Reshaping an antibody against a HicA toxin

A phenylalanine sits in a short loop between two helices of the target, a type II toxin-antitoxin system HicA family toxin from a Deltaproteobacteria bacterium. The binder is an antibody Fv, numbered sequentially along each chain. All structures and binding effects here are computed, not measured, and may be mistaken.

Target: MARLTTSHAEKIAAKLGITPEKGRKHERVYIRWAGKIIASYGLRRGSRELSHDYVVSQIFITIRQAMDLARCPTSRDEYFETLRMHGHIPRE

Starting antibody: VH: EVQLVESGGGLVKPGGSLRLSCAASGFTFSEDQMNWVRQAPGKGLEWVGRIREKAISYPTDYAAPVKGRFTISRDDSKNTLYLQMNSLKSEDTAVYYCTTPPQPDDDGGGKQYWGQGTLVTVSS VL: QSVLTQPPSVSGAPGQRVTISCTGSSSKKGLGDVVYWYQQLPGTAPKLIIYGNNNRPSGVPDRFSASKSGPSASLAITGLQAEDEADYYCQSYDLRPGYSEVFGTGTKVTVL

In silico complex, binder last:
Amino acid sequence: MARLTTSHAEKIAAKLGITPEKGRKHERVYIRWAGKIIASYGLRRGSRELSHDYVVSQIFITIRQAMDLARCPTSRDEYFETLRMHGHIPRE
Amino acid sequence: EVQLVESGGGLVKPGGSLRLSCAASGFTFSEDQMNWVRQAPGKGLEWVGRIREKAISYPTDYAAPVKGRFTISRDDSKNTLYLQMNSLKSEDTAVYYCTTPPQPDDDGGGKQYWGQGTLVTVSS
Amino acid sequence: QSVLTQPPSVSGAPGQRVTISCTGSSSKKGLGDVVYWYQQLPGTAPKLIIYGNNNRPSGVPDRFSASKSGPSASLAITGLQAEDEADYYCQSYDLRPGYSEVFGTGTKVTVL
């Protein structure tokens, strides 16, 4: 079973060098490429463990890729290369 | 309390156009992705498309059968989602729902809101 | 067009367990990593009953559960009750290329 938690969603932001910004109800993580926001996701916190599996559809990767990004083997550059290969950012 | 109310459905001839509206209240509309989902009478659910939130400048995605004919837009100042439908075909006959995406809520459960739907009938 | 296949109907007596499968149309374009389940009572809008593979929204009884194993997902209803008679849909997404969502074909649950 692969499941993305609040902790994974926090570690993804840290891995990408992004400080979450405060919103009205929850924090948001804005992913930028060449100065343009190209993706974002909500960071939800509560009194209980929360599933963040929905984040993968917002940042264009699989749960396996998100876990690898959160933990260790996938770098920031590899994440952006995945986005480039799938057409979410320009090849240049 | 969250509400989504669709309007603008009706009878239209093939080749015609129709614009649907979805009035939203009770949540921060500008921060959420919004979707259109349709259901032909007696049939299953079919995703139509989505529009992303203000922060990423509103990109859209569409199901193949409607791409190039339907346009999703939103006006965050009016808390309203729109579906412009052009070049309508009989297979577009359906109840159209606006929805938020399924997400965890702040209490640890999941949440998703659906409108009551508006009927579009495409018939000569 | 890509679809998620569900059995057209399943039935059970009150108190019994029924399961509803959800499988992709091909091994590579079928079921995404995250599956959602919906209940639609006659004449009403669908209602989310399973979020993120196996999470229940507030108010959904714990006799509803779901699992995902590889290309297949399953919804189980235990302790079947008359009010469970409805249509049930799975939903997933495809992120390659672009973005799309897909609903399952739907399953009518009949309580005998």

That phenylalanine is target F60, and light L95 starts out against it. The heavy chain meets the target's strands around I37 and S40. Each trial is compared with the parent, the best design so far.

Trial 1 makes heavy I56H/light R96G, and the predicted effect is strongly positive. The histidine keeps isoleucine's contacts with target I37 and A39, and its polar ring adds a hydrogen bond to target S40, which heavy E53 gives up. Light G96 leaves target H86, while the light L95 backbone bonds to it. Neither change can be credited alone, and both enter the parent.

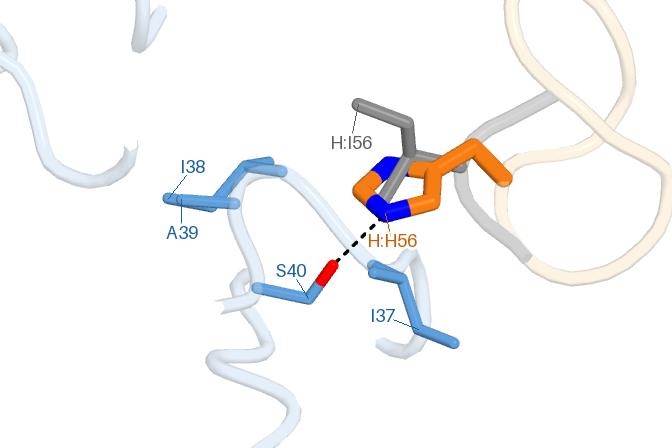
Heavy I56H beside target I37, A39 and S40, with the old side chain gray, the new one orange and target residues blue. Throughout, dashed lines are the polar contacts of just the one model drawn; the discussion ignores those that don't recur across predictions.

With light Y51S/N53E/G96R/Y99L, trial 2 is more likely to bind, by the model. Light E53 trades a hydrogen bond to target D53 for a salt bridge with target R3, though it now lies near that aspartate's like charge. Light L99 settles against target F60, which tyrosine only grazed. The restored light R96 regains target H86, and light S51 gives up target Y54. All four carry forward, their shares unknown.

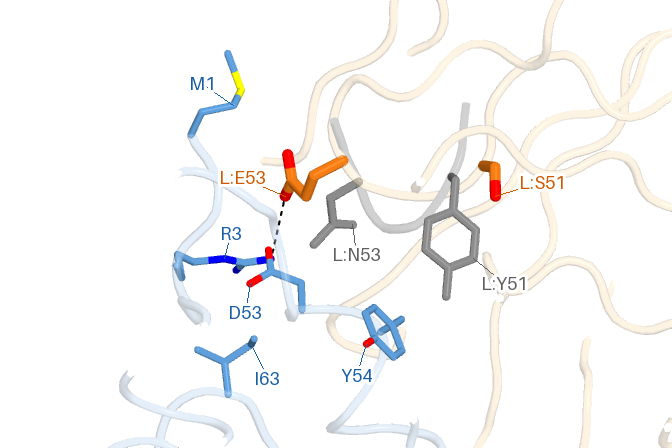
Light N53E/Y51S near target R3, D53 and Y54.

Trial 3, heavy A55E/light L99Y, has a large negative predicted effect. In the parent, the alanine touches target Y30 and the leucine target F60. The model cannot place the variant reliably, so there are no new contacts to explain the loss.

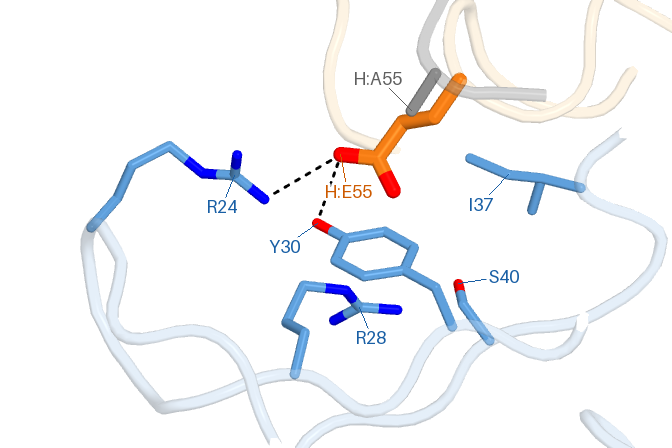
Heavy A55E with target R28, Y30 and I37.

Light G98R alone, in trial 4, makes binding much more likely, by the model. Glycine hardly reached target H88. Arginine lies along target G87 and H88, hydrogen bonding to the former's backbone and to the latter. Its length and multiple donors probably suit this loop near the target's C-terminus. This becomes the parent.

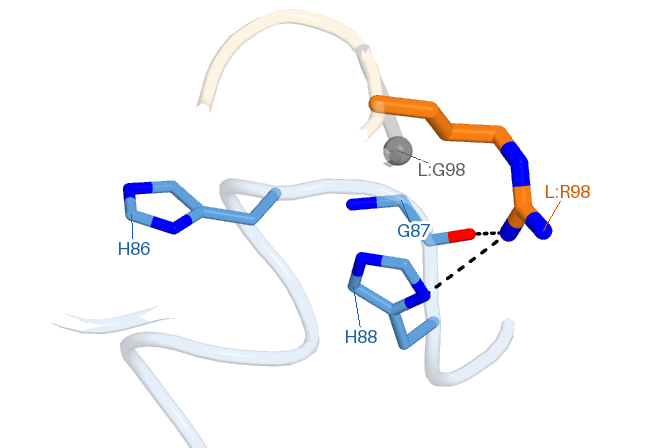
Light G98R beside target H86, G87 and H88.

For light P97A/L99I in trial 5, the predicted effect is strongly negative. Isoleucine loses leucine's contact with target F60, and light R98 loses its bond to target H88. The proline only brushed the target, but its rigidity may help shape the light-chain loop.

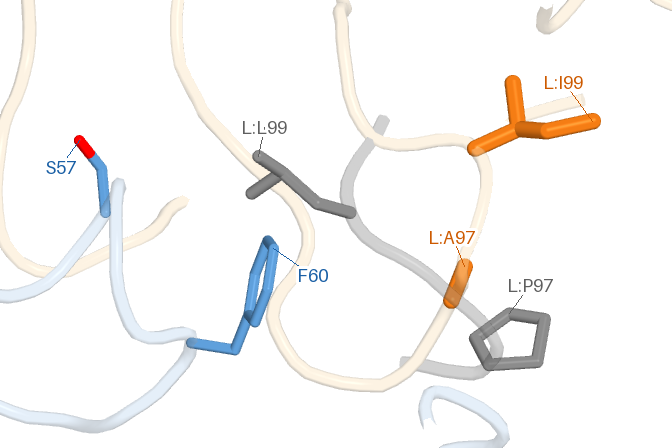
Light P97A/L99I with target S57 and F60.

Trial 6 tries light L95W, which the model finds far less likely to bind. Leucine touches target F60, I61, T62 and H86, whereas tryptophan keeps only the last two. Light R98 also loses its bond to target H88. The large ring seems to fit poorly and disturb its neighbours.

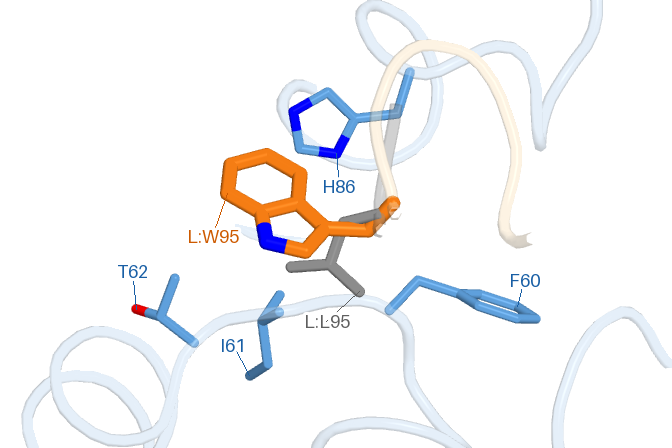
Light L95W among target F60, I61, T62 and H86.

Light D33S/L95V, trial 7, has a large negative predicted effect. Serine preserves aspartate's hydrogen bond to the backbone of target I63, but the shorter valine misses target I61 and T62. That suggests valine is the cause, though the lost charge could also matter.

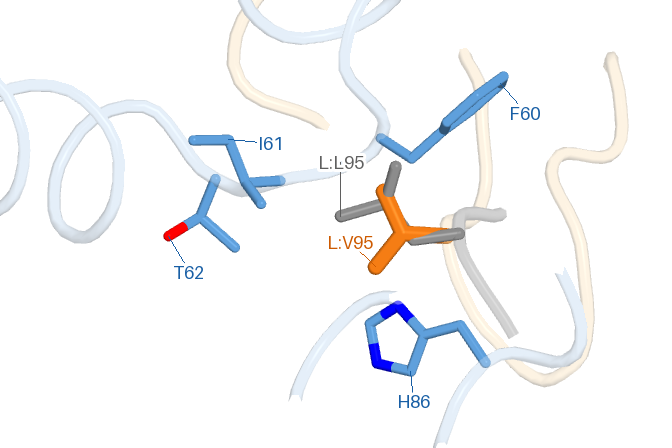
Light L95V with target F60, I61, T62 and H86.

Trial 8 combines heavy G108Y with light Y93T/L95I/R96T and is less likely to bind, by the model. The new tyrosine hydrogen bonds to target R24, and light T93 still touches target S57. However, light I95 gains target S57 while leaving F60 and H86, and light T96 only skims that histidine. Thinner coverage of target H86 may outweigh the gains.

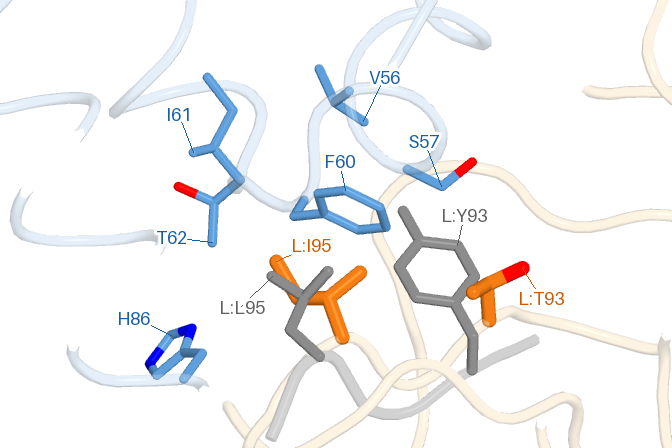
Light L95I/Y93T near target S57, F60 and H86.

The predicted effect of light D33F, trial 9, is negative. The ring rests against target V56, S57 and I61 but cannot make aspartate's bond to the target I63 backbone. New nonpolar contact apparently fails to repay that loss.

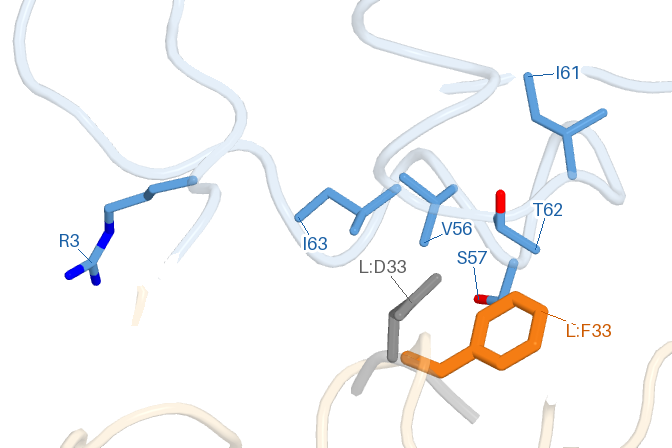
Light D33F with target V56, S57, I61 and I63.

In trial 10, light L95P/R98G leaves the antibody much less likely to bind, by the model. Proline keeps most of leucine's contacts, but glycine abandons target G87 and H88. The pose shifts, and light L99 comes off target F60. Undoing trial 4 plausibly explains much of this, though proline may contribute.

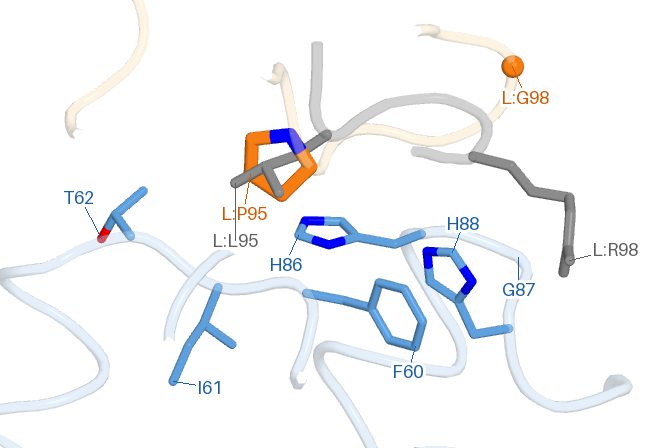
Light L95P/R98G with target F60, H86, G87 and H88.

Trial 11 is light D33L, and its predicted effect is negative. Leucine touches target V56 and loses target I63, even though the light G32 backbone picks up a bond there. Together with phenylalanine's result, this suggests the position prefers a small polar side chain.

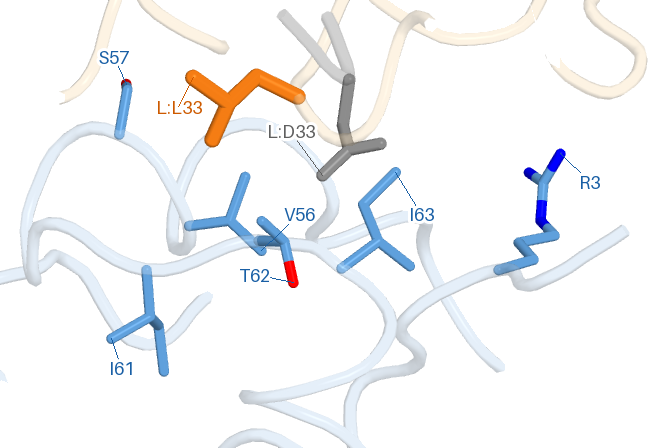
Light D33L near target V56 and I63.

Heavy H56R/P104G makes trial 12 far less likely to bind, by the model. It removes the histidine on the target's strands and the proline against target Y54. No dependable pose emerges, so the cause stays open.

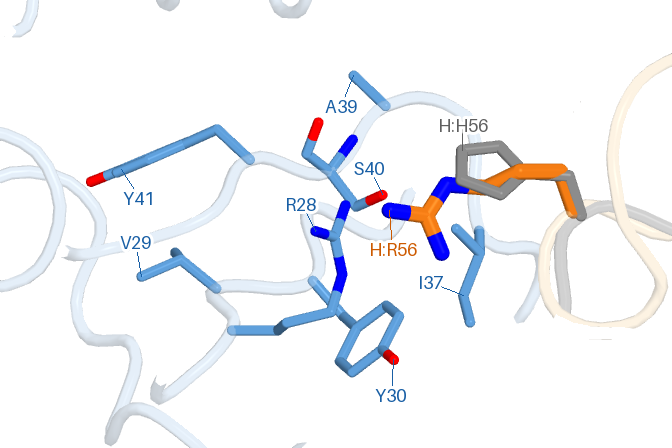
Heavy H56R, laid onto the parent's pose, with target I37, A39 and S40.

Trial 13 brings light N55Y/Y93R, with a strongly negative predicted effect. Light position 55 has no lasting contact either way. Light R93 keeps target S57 and adds a bond to its backbone, yet light L95 loses target H86 and light R98 its bond to target G87. The damage may therefore be indirect.

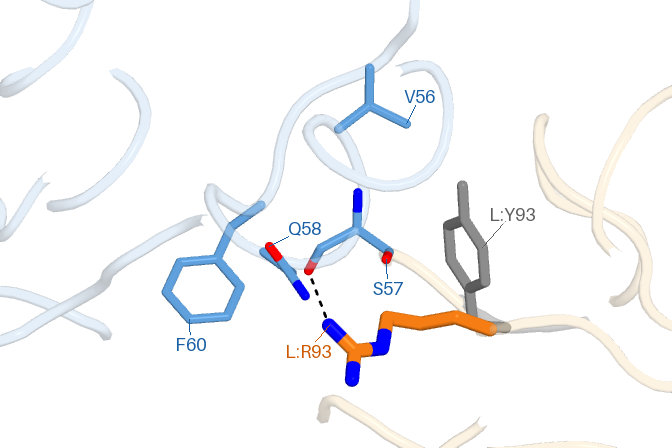
Light Y93R beside target S57 and F60.

For heavy T28S in trial 14, the predicted effect is neutral. Both residues only graze target R24, so the missing methyl group seems unimportant. The parent stays.

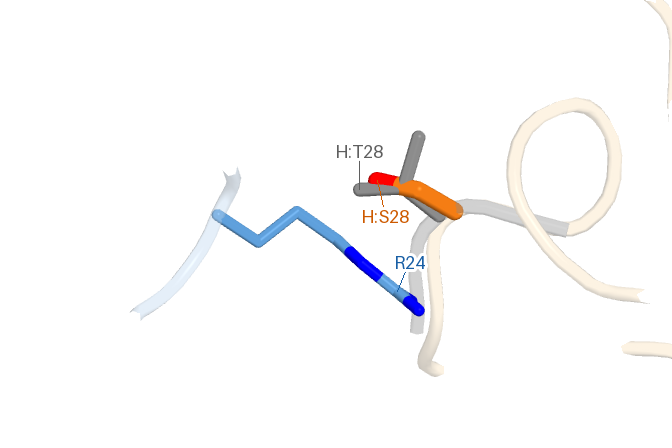
Heavy T28S near target R24.

Heavy A55L, trial 15, is about as likely to bind as the parent, by the model. Leucine makes fuller contact with target Y30 and I37 than alanine does. There is evidently room, but filling it brings no clear gain, and the change is not kept.

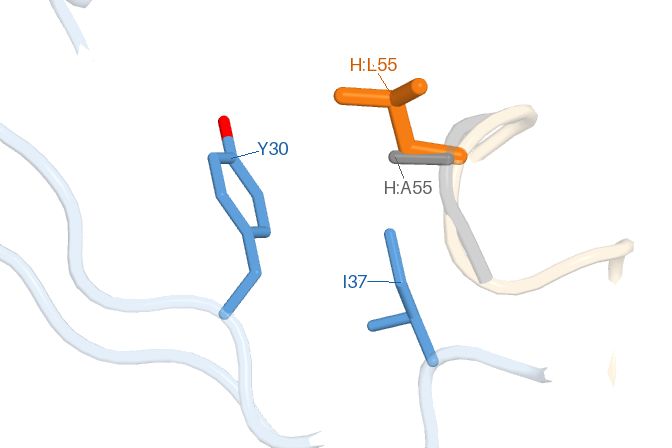
Heavy A55L beside target Y30 and I37.

Trial 16 makes heavy R52T/D105T, and the predicted effect is strongly negative. The arginine only brushed target S40, and the aspartate target H26 and R44. The variant has no trustworthy pose, and those slight contacts do not explain why.

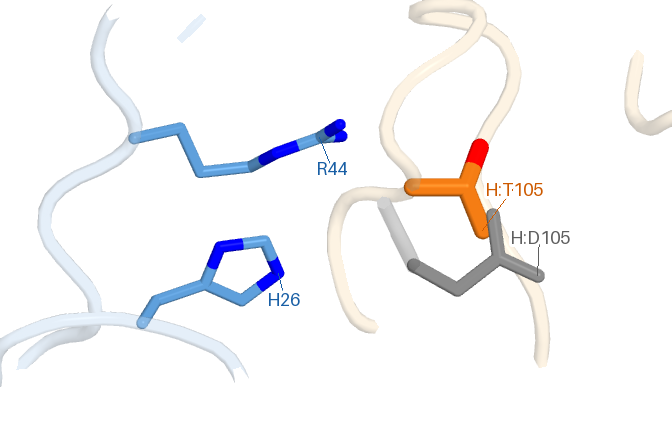
Heavy D105T with target H26 and R44.

With heavy T28N/E31I and light N55Q/Y93T, trial 17 is much less likely to bind, by the model. Heavy I31 still touches target R24 but forfeits glutamate's salt bridge. Heavy N28 and light Q55 make no stable contact, and light T93 keeps target S57. Light L95 and R98 lose contacts along target H86 to H88. Any of these losses could contribute.

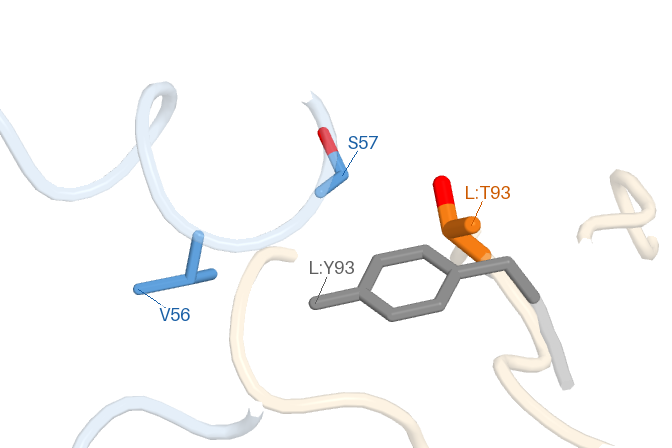
Light Y93T with target V56 and S57.

Trial 18 pairs heavy A55E/H56L with light Y93D/S100E, for a large negative predicted effect. Leucine cannot supply histidine's bond to target S40, and three acids arrive together, one replacing the tyrosine against target S57. Without a reliable pose, none can be singled out.

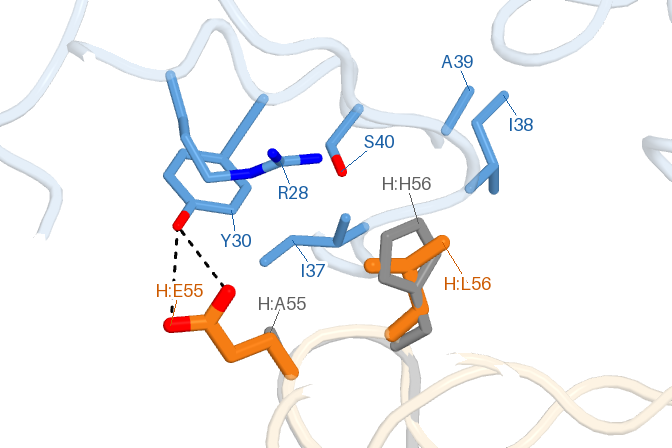
Heavy H56L/A55E near target Y30, I37, A39 and S40.

The best design comes from trial 4 and carries heavy I56H with light Y51S/N53E/G98R/Y99L. Its modelled interface is confident, and it is predicted to be far more likely to bind than the start.

Final antibody: VH: EVQLVESGGGLVKPGGSLRLSCAASGFTFSEDQMNWVRQAPGKGLEWVGRIREKAHSYPTDYAAPVKGRFTISRDDSKNTLYLQMNSLKSEDTAVYYCTTPPQPDDDGGGKQYWGQGTLVTVSS VL: QSVLTQPPSVSGAPGQRVTISCTGSSSKKGLGDVVYWYQQLPGTAPKLIISGENNRPSGVPDRFSASKSGPSASLAITGLQAEDEADYYCQSYDLRPRLSEVFGTGTKVTVL

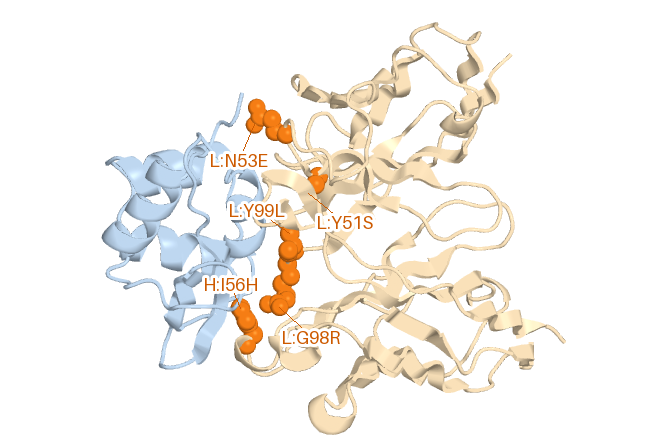
The final complex, with the target pale blue, the binder pale orange and side chains that differ from the start as orange spheres.

The predictions favor a light chain that covers target F60 to I63 and H86 to H88. The clearest preferences, from single changes, are arginine at light 98 for target G87 and H88, leucine over tryptophan at light 95, and aspartate over nonpolar residues at light 33, facing the target I63 backbone.

Evidence from combined changes more tentatively supports leucine at light 99 against target F60, tyrosine at light 93 against target S57, and a histidine at heavy 56 that can both lie on the strands and bond to target S40. Glutamates at heavy 31 and light 53 complement target R24 and R3. Heavy 28 tolerates serine and heavy 55 leucine, though both designs with glutamate at heavy 55 lose a reliable pose. Above all, the predictions favor avoiding changes that loosen the hold of light 95 to 99 on the target, even when they add a contact elsewhere.